Antibody Fv variants against an Actinomycetes 2'-5' RNA ligase

Target, 2'-5' RNA ligase from Actinomycetes: MAHSVELLLDADTDRTIRDRWDALTDVGIRSQAAHRGPSNRPHVTVAVAAAISAAVDAELTAVAATMLPLPCRIGAPVVFGHEPFVLARLVVPSAELLELQARIHRICLPHMTTGPFPHACPGSWTPHVTLARRLHAAQLERALPLAGDDLDATFVRLRRWDGDTKTEYALS

Starting Fv, with heavy chain (HC) and light chain (LC) each numbered sequentially: VH: QVQLVQSGAEVKKPGASVKVSCKAFGYTFLNYNIHWVRQAPGQGLEWVGWIRPIAGITNYAQKFQGRVTMTRDTSISTAYMELSRLRSDDTAVYYCARNLLDGPELDIWGQGTMVTVSS VL: DIQMTQSPSSVSASVGDRVTIACRASESIRDYLNWYQQRPGKAPQLLIYAASNLESGVPSRFSGSGSGTDFTLTINSLQPEDFATYYCQQDYRYPYTFGGGTKLEIK

A model of the two together, with the target as the first chain:
């Protein structure tokens, strides 16, 4: 199971994205709403590895205190991979967001036991909020109209996710 | 010590405008939305809208769209609500209230500003 | 708009009584339901958020329950300071809407 550092969204945007998850479920497409548990919420993954040590928490808390809240824009639907696809919403990669991600990466890198996943490295990172995974082409065709409109949003909190213990640690 | 302090009572004629201020004390202004809620004499509560100070974005109830403008001055931690083309049924106490950006509930309210519209 | 219906509109009770106030939404609002207390001439004060969570500093004799469309505020062992008007409010969809209020009066 992976460990991640994640940005969380304001309550309005959180609800709006969950409404998109539910709309997908309502037409028979498994969305992120299928994940159970109180930690399941819309997020943007900024760092991910097989493990990330808790030693990062103090420095990441300081970064969050300095750089959050951070206005952002949830933009166009994007598709990752090849069939089966991932459908997500692009977060517009502002200079401030890219700087935040790069700082978090720098702090986390020495504490990642097998290094970062390639898509989470600065310069290769596409900021996004996931809507659904493992979509076949016909499902994707039905899902795209349900992805939602552009949103003015705000990143409000930072968390570390331990996928091995299924535990979240608030960093802000 | 956390509080929202509003400007004083106003008496206006129909057709005029009113601007109410709401100054924040004891907390980080940019971490909260500021809502405006009104209460006509002897009546219940009616939501007018909110402003998000960090970006200046606003959300107004449709009933007030075109007549209300919400602004803020982040240098003095103050939010404003301006209501134009006043009519007698705008007579109410106007409250400001805040919510933390990651939860929608209104946890702290200002003391209220009475706005009276009479000919 | 989501309509919020409170009942009763008023209730008379004595100190020490248990009082229950109901609130119904015109459509599901999940747990996006808040309760406020308003004393005469004062601003509302948050008591309960997200249907059942007690706000910091609020006495434990207050509790909230419900989900979907039907919600209840309960006051156990009523105290003199509890005589006020109580409002429910949904924060699920804009515009935010309030119930009509329940006035709690001393018997």
């Amino acid at each position: 199971m992976a460990h991640s550092v994640e940005l969380l969204l304001d309550a309005d945007t959180d609800r709006t994205i969950r409404d998109r998850w539910d709309a997908l479920t309502d037409v028979g497409i498994r969305s992120q709403a299928a994940h159970r548990g109180p930690s399941n919420r819309p997020h943007v993954t900024v760092a991910v590895a097989a493990a990330i040590s808790a030693a990062v928490d103090a420095e990441l808390t300081a970064v969050a205190a300095t750089m959050l809240p951070l206005p952002c824009r949830i933009g166009a639907p994007v598709v990752f991979g090849h069939e089966p696809f991932v459908l997500a919403r692009l977060v517009v990669p502002s200079a401030e967001l890219l700087e935040l991600q790069a700082r978090i990466h720098r702090i986390c890198l020495p504490h990642m036991t097998t290094g970062p996943f390639p898509h989470a490295c600065p310069g290769s990172w596409t900021p996004h909020v996931t809507l659904a995974r493992r979509l076949h082409a016909a499902q994707l065709e039905r899902a795209l109209p349900l992805a939602g409109d552009d949103l003015d949003a705000t990143f409000v909190r930072l968390r570390r996710w331990d996928g091995d213990t299924k535990t979240e640690y608030a960093l802000s | 010590q956390v509080q929202l302090v509003q400007s004083g009572a106003e008496v206006k004629k129909p057709g005029a405008s009113v601007k109410v201020s709401c100054k924040a004390f004891g907390y980080t202004f940019l971490n909260y939305n500021i809502h405006w809620v009104r209460q006509a004499p002897g009546q219940g509560l009616e939501w007018v809208g909110w402003i998000r100070p960090i970006a200046g974005i606003t959300n107004y109830a449709q009933k007030f769209q075109g007549r209300v403008t919400m602004t803020r001055d982040t240098s003095i931690s103050t939010a404003y609500m301006e209501l134009s083309r006043l009519r007698s049924d705008d007579t109410a106490v106007y409250y400001c209230a805040r919510n933390l950006l990651d939860g929608p509930e209104l946890d702290i309210w200002g003391q209220g500003t009475m706005v009276t519209v009479s000919s | 708009d989501i309509q919020m219906t409170q009942s009763p509109s008023s209730v008379s009770a004595s100190v020490g009584d248990r009082v229950t106030i109901a609130c119904r939404a015109s459509e599901s609002i999940r747990d996006y339901l808040n309760w406020y207390q308003q004393r005469p001439g004062k601003a509302p004060q948050l008591l309960i958020y997200a249907a059942s969570n007690l706000e910091s500093g609020v006495p434990s004799r207050f509790s909230g329950s419900g989900s979907g469309t039907d919600f209840t505020l309960t006051i156990n062992s009523l105290q003199p300071e509890d005589f006020a008007t109580y409002y429910c409010q949904q924060d699920y969809r804009y515009p935010y809407t309030f119930g009509g209020g329940t006035k709690l009066e001393i018997k």

All structures and outcomes described here were computed, and none was confirmed by experiment.

1. Per the model, LC Y92Q impaired recognition relative to the starting design, which remained the reference. In CDR-L3, the tyrosine had rested against target R15 and made a backbone hydrogen bond to it. Glutamine kept that bond and added one to target D19, but gave up the packing. New contacts from HC P104 to target A11 and from LC D91 to target R15 did not compensate, which suggested that the ring had supplied useful surface.

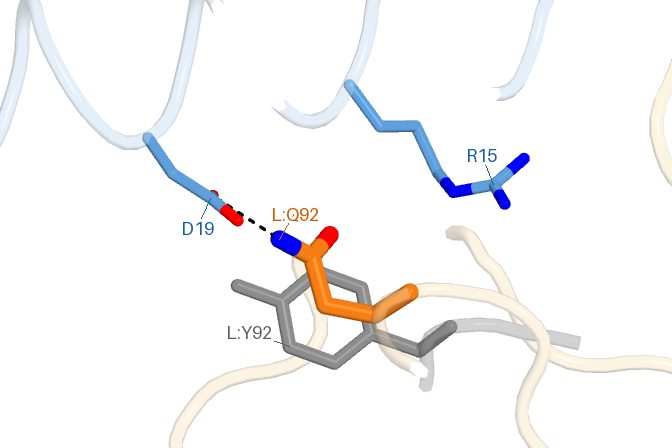
LC Y92Q is shown with the old side chain in gray, the new one in orange, and target R15 and D19 in blue. Each close-up shows one of several predicted models, with close polar atoms joined by dashes; the text follows the consensus of the predictions, so the two can differ.

2. What the HC L101I variant did to predicted binding was reduce it sharply, and the change was dropped. This CDR-H3 leucine had lain against target P69 and V156 while its backbone hydrogen-bonded to that of target A11. With isoleucine, the Fv could not be placed reliably. Since the two residues are isomers, the likely difficulty was shape: isoleucine branches right beside the backbone.

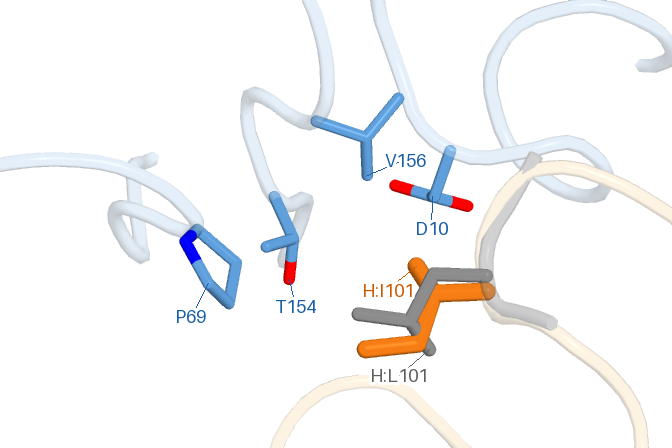
HC L101I is shown with target D10, P69, T154 and V156.

3. In the variant combining HC D102N and LC Y94W, the modelled interaction was greatly weakened, and neither change was kept. HC D102, in CDR-H3, had touched target V156 and formed a salt bridge with target R157. LC Y94, in CDR-L3, had packed against and hydrogen-bonded to target D12. The variant lacked both the charge and the hydroxyl and had no dependable binding geometry, but the loss could not be assigned to either change alone.

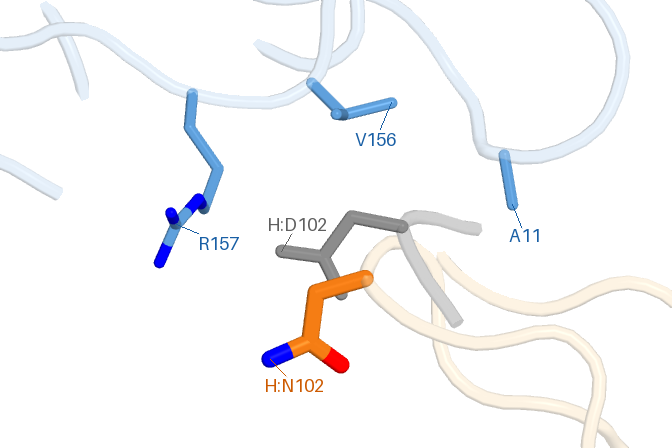
HC D102N is overlaid on the reference pose beside target A11, V156 and R157.

4. Per the model, HC L101V severely impaired recognition, so leucine stayed. No trustworthy arrangement of the complex emerged. Valine is branched next to the backbone, like isoleucine, and is also shorter than leucine. It may have been unable to reach target P69 and V156 while the main chain held its bond to target A11.

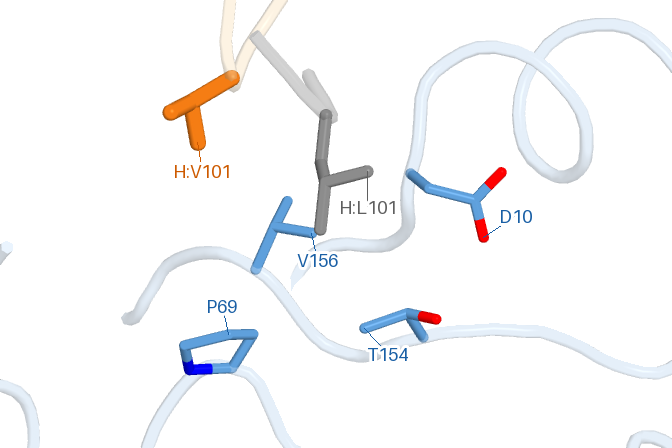
HC L101V is overlaid on the reference pose beside target D10, P69, T154 and V156.

5. The effect of LC Y94E on predicted binding was a large reduction, and the reference stood. The tyrosine had offered target D12 a ring to lie against and a hydrogen bond. Glutamate would instead put a negative charge beside that aspartate. Repulsion was a plausible cause, although the variant's structure was too uncertain to show it.

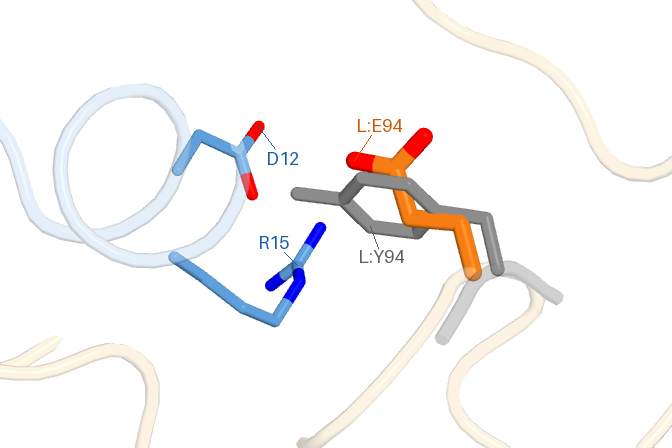
LC Y94E is overlaid on the reference pose beside target D12 and R15.

6. In the LC Y92R variant, the modelled interaction was strengthened, and this design became the reference. Arginine retained the tyrosine's backbone hydrogen bond and packing with target R15 and added a salt bridge to target D19. That ion pair apparently outweighed both the nearby positive charge of target R15 and a lost contact between HC L101 and target P69. Glutamine had also reached target D19, but without a complementary charge.

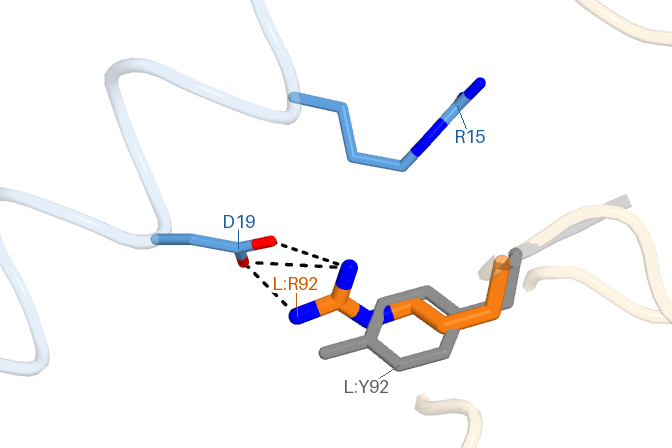
LC Y92R is shown with target R15 and D19.

7. Per the model, HC A55T together with LC R92Y severely impaired recognition, and both were discarded. The reversion removed the arginine that had paired with target D19, while threonine enlarged a CDR-H2 residue that had sat against target P71. The Fv's position became uncertain. Because this variant differed from the starting design only by HC A55T, a poor fit of threonine against the proline probably contributed.

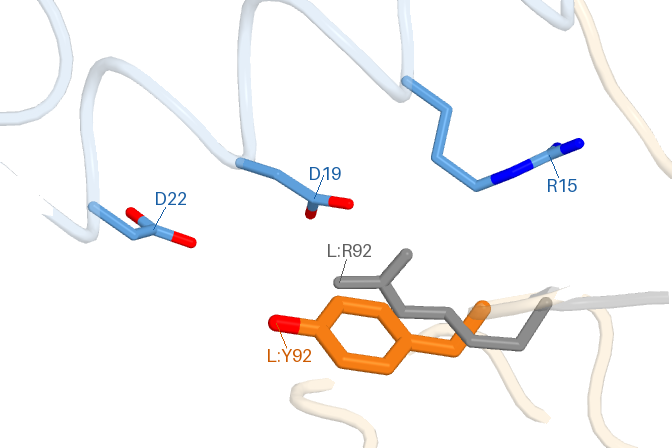
LC R92Y is shown with target R15, D19 and D22.

8. What HC D102I did to predicted binding was lower it steeply, so aspartate was retained. In the reference, its carboxylate had formed salt bridges with target R41 and R157, and the residue had also touched target V156. Isoleucine could offer nonpolar surface to the valine but no charge to the arginines, which may explain why no well-defined complex was obtained.

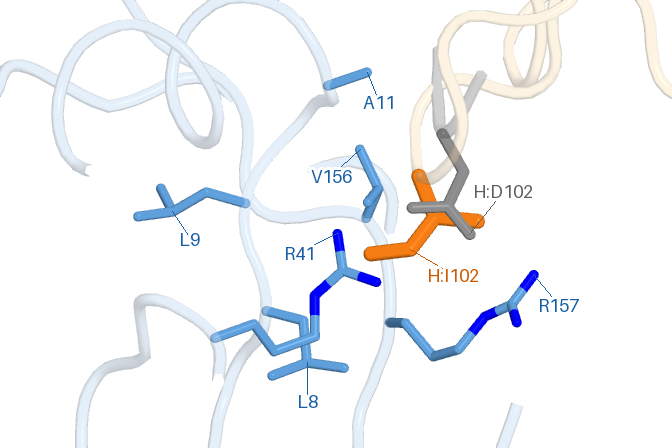
HC D102I is shown with nearby target residues, including R41, V156 and R157.

9. In the HC I54V variant, the computed interaction was strengthened, and the change entered the reference. This CDR-H2 residue lay against target P69 and P71 both before and after losing a methylene group. A compact nonpolar side chain is a reasonable partner for proline rings, but the unchanged contacts did not explain the gain.

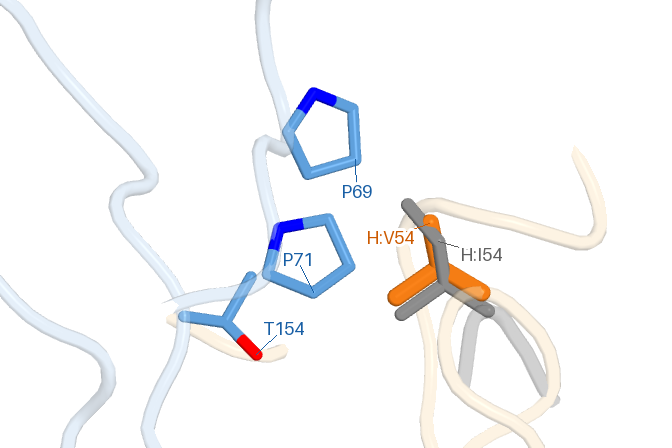
HC I54V is shown with target P69, P71 and T154.

10. Per the model, HC R52H greatly impaired recognition and was not adopted. From CDR-H2, the arginine had lain along target D10, formed salt bridges with target D10 and D12, and hydrogen-bonded to target T154. The variant had no reliable orientation on the target. Histidine, shorter and mostly uncharged at neutral pH, presumably could not sustain this network.

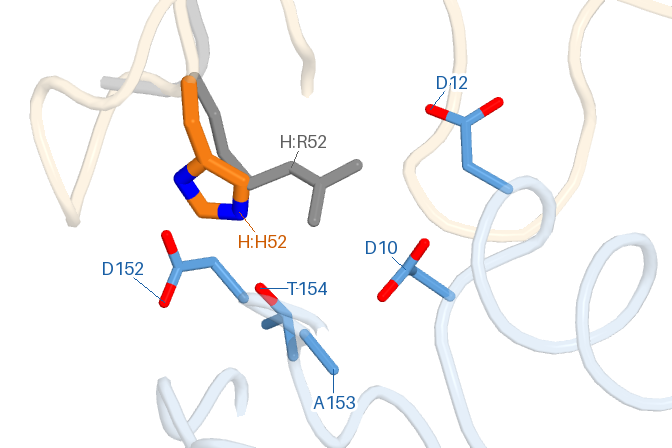
HC R52H is overlaid on the reference pose near target residues including D10, D12 and T154.

11. HC N31M did essentially nothing to predicted binding, and the reference was unchanged. The CDR-H1 asparagine had only grazed target P69, whereas methionine settled against it. The fuller nonpolar contact brought no evident benefit, as might be expected at the rim of an interface.

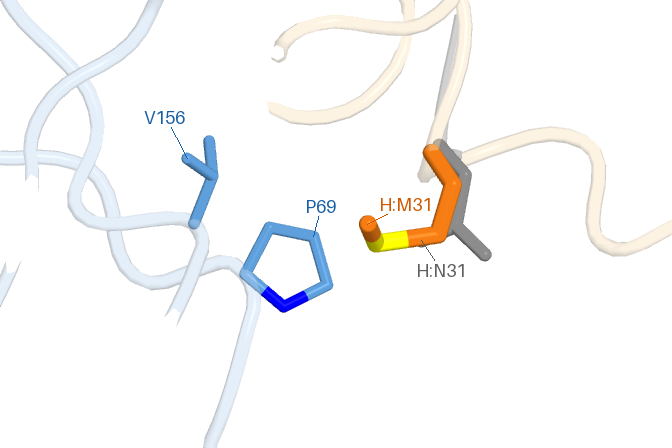
HC N31M is shown with target P69 and V156.

12. In the HC L101Y variant, the modelled interaction was much weakened, and leucine again stayed. The complex was too poorly defined to assign new contacts. A bulky, hydroxyl-bearing ring may not have fitted where leucine met target P69 and V156. Together with isoleucine and valine, it pointed to a site selective for both size and shape.

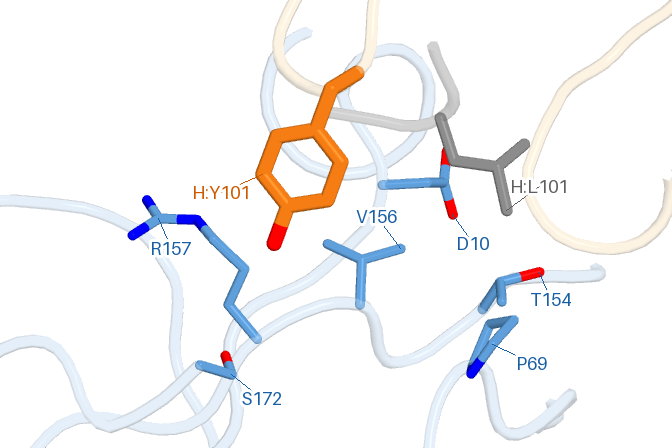
HC L101Y is overlaid on the reference pose near target residues including P69, T154 and V156.

13. Per the model, HC R52L combined with HC D102E severely impaired recognition, and neither was carried forward. Leucine could not reproduce the arginine's polar bonds to target D10, D12 and T154. Glutamate preserved the charge facing target R157 but lengthened the side chain. No credible placement resulted, and since glutamate was not tried alone, its own effect remained unknown.

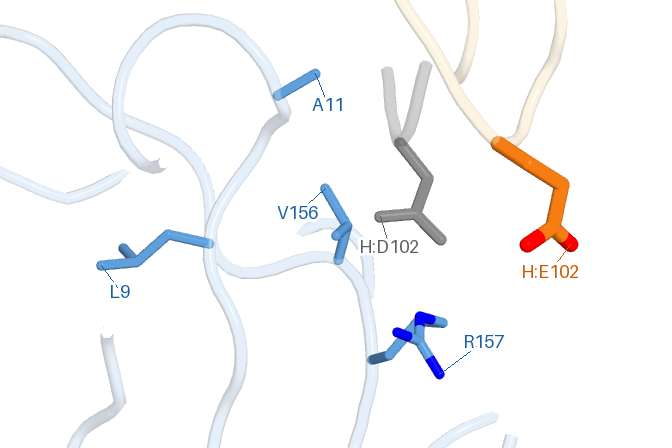
HC D102E is overlaid on the reference pose beside target L9, A11, V156 and R157.

14. The joint effect of HC G103K and LC R30K was to improve predicted binding, and both entered the reference. In CDR-L1, the arginine had paired only with target D22, whereas lysine formed salt bridges with target D19 and D22. HC residue 103, in CDR-H3, merely brushed target A11 as either glycine or lysine. The added ion pair offered a possible explanation, but no variant separated the two changes.

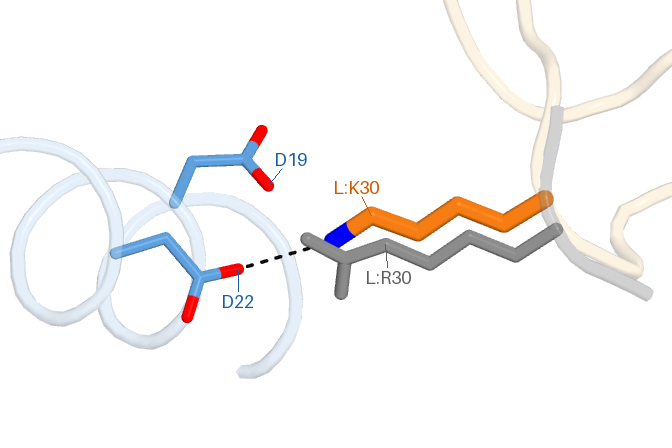
LC R30K is shown with target D19 and D22.

15. In the HC N31T variant, the computed interaction was preserved at about the same level, and the reference kept asparagine. Threonine turned a glancing contact with target P69 into closer packing, as methionine had. The similar results from such different side chains suggested that this contact mattered little.

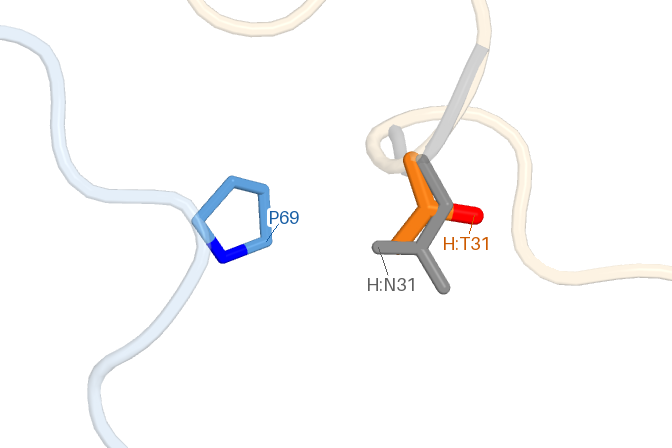
HC N31T is shown with target P69.

16. Per the model, LC R92Q greatly impaired recognition, so arginine remained. Glutamine kept the backbone hydrogen bond to target R15 and removed the like charge beside it, but lost the salt bridge to target D19. Neighbouring LC R93 lost its own bridge to that aspartate as well. LC R92 thus appeared both to supply charge and to help position the loop.

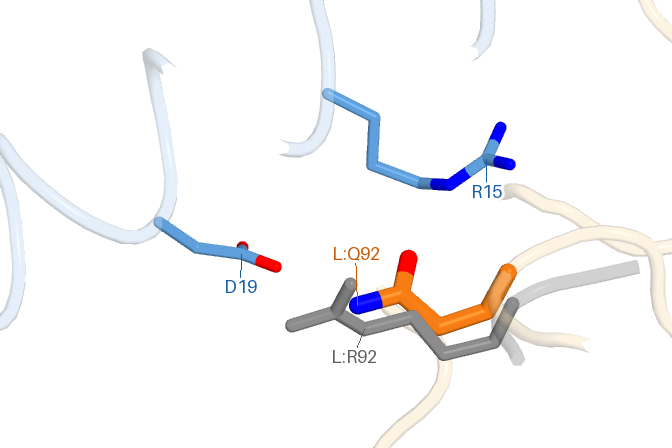
LC R92Q is shown with target R15 and D19.

The best design of the series was variant 14, which carried HC I54V, HC G103K, LC R30K and LC Y92R. It was predicted to bind far better than the starting Fv, and its interface was modelled with confidence.

Its sequence was: VH: QVQLVQSGAEVKKPGASVKVSCKAFGYTFLNYNIHWVRQAPGQGLEWVGWIRPVAGITNYAQKFQGRVTMTRDTSISTAYMELSRLRSDDTAVYYCARNLLDKPELDIWGQGTMVTVSS VL: DIQMTQSPSSVSASVGDRVTIACRASESIKDYLNWYQQRPGKAPQLLIYAASNLESGVPSRFSGSGSGTDFTLTINSLQPEDFATYYCQQDRRYPYTFGGGTKLEIK

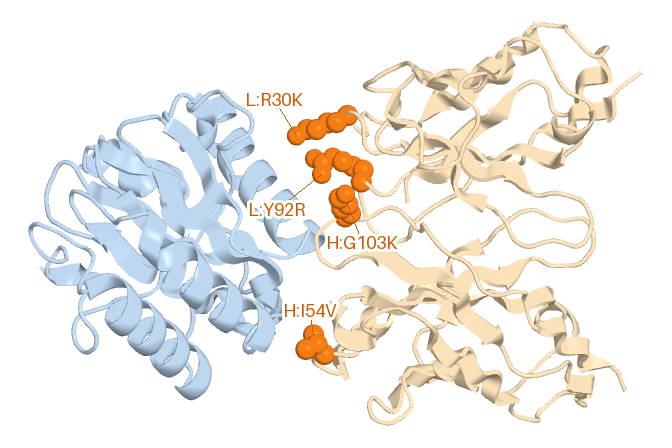
The whole final complex is shown with the target in pale blue, the binder in pale orange, and the side chains that differ from the start as orange spheres.

The predictions favored complementary charges arranged around a small, closely fitted nonpolar patch. On the heavy chain, this meant arginine at HC 52, reaching target D10, D12 and T154, and aspartate at HC 102, facing target R157. The patch formed by target P69, P71 and V156 was best served by leucine at HC 101, with its backbone bonded to target A11, and by small side chains in CDR-H2: valine at HC 54 and alanine at HC 55.

On the light chain, the predictions favored positive residues opposite the helical target residues D19 and D22. The clearest case was arginine at LC 92, accompanied in the best design by LC R93 and LC K30, although that lysine was tested only together with HC G103K. Tyrosine suited LC 94, where it engaged target D12, and LC Y32, which was never varied, lay against target R15.

The changes to avoid, on these predictions, were removal of charge at HC 52, HC 102 or LC 92, an acid at LC 94, a beta-branched or aromatic residue at HC 101, and probably added bulk at HC 55. Extra packing from HC 31 was tolerated but brought no predicted advantage.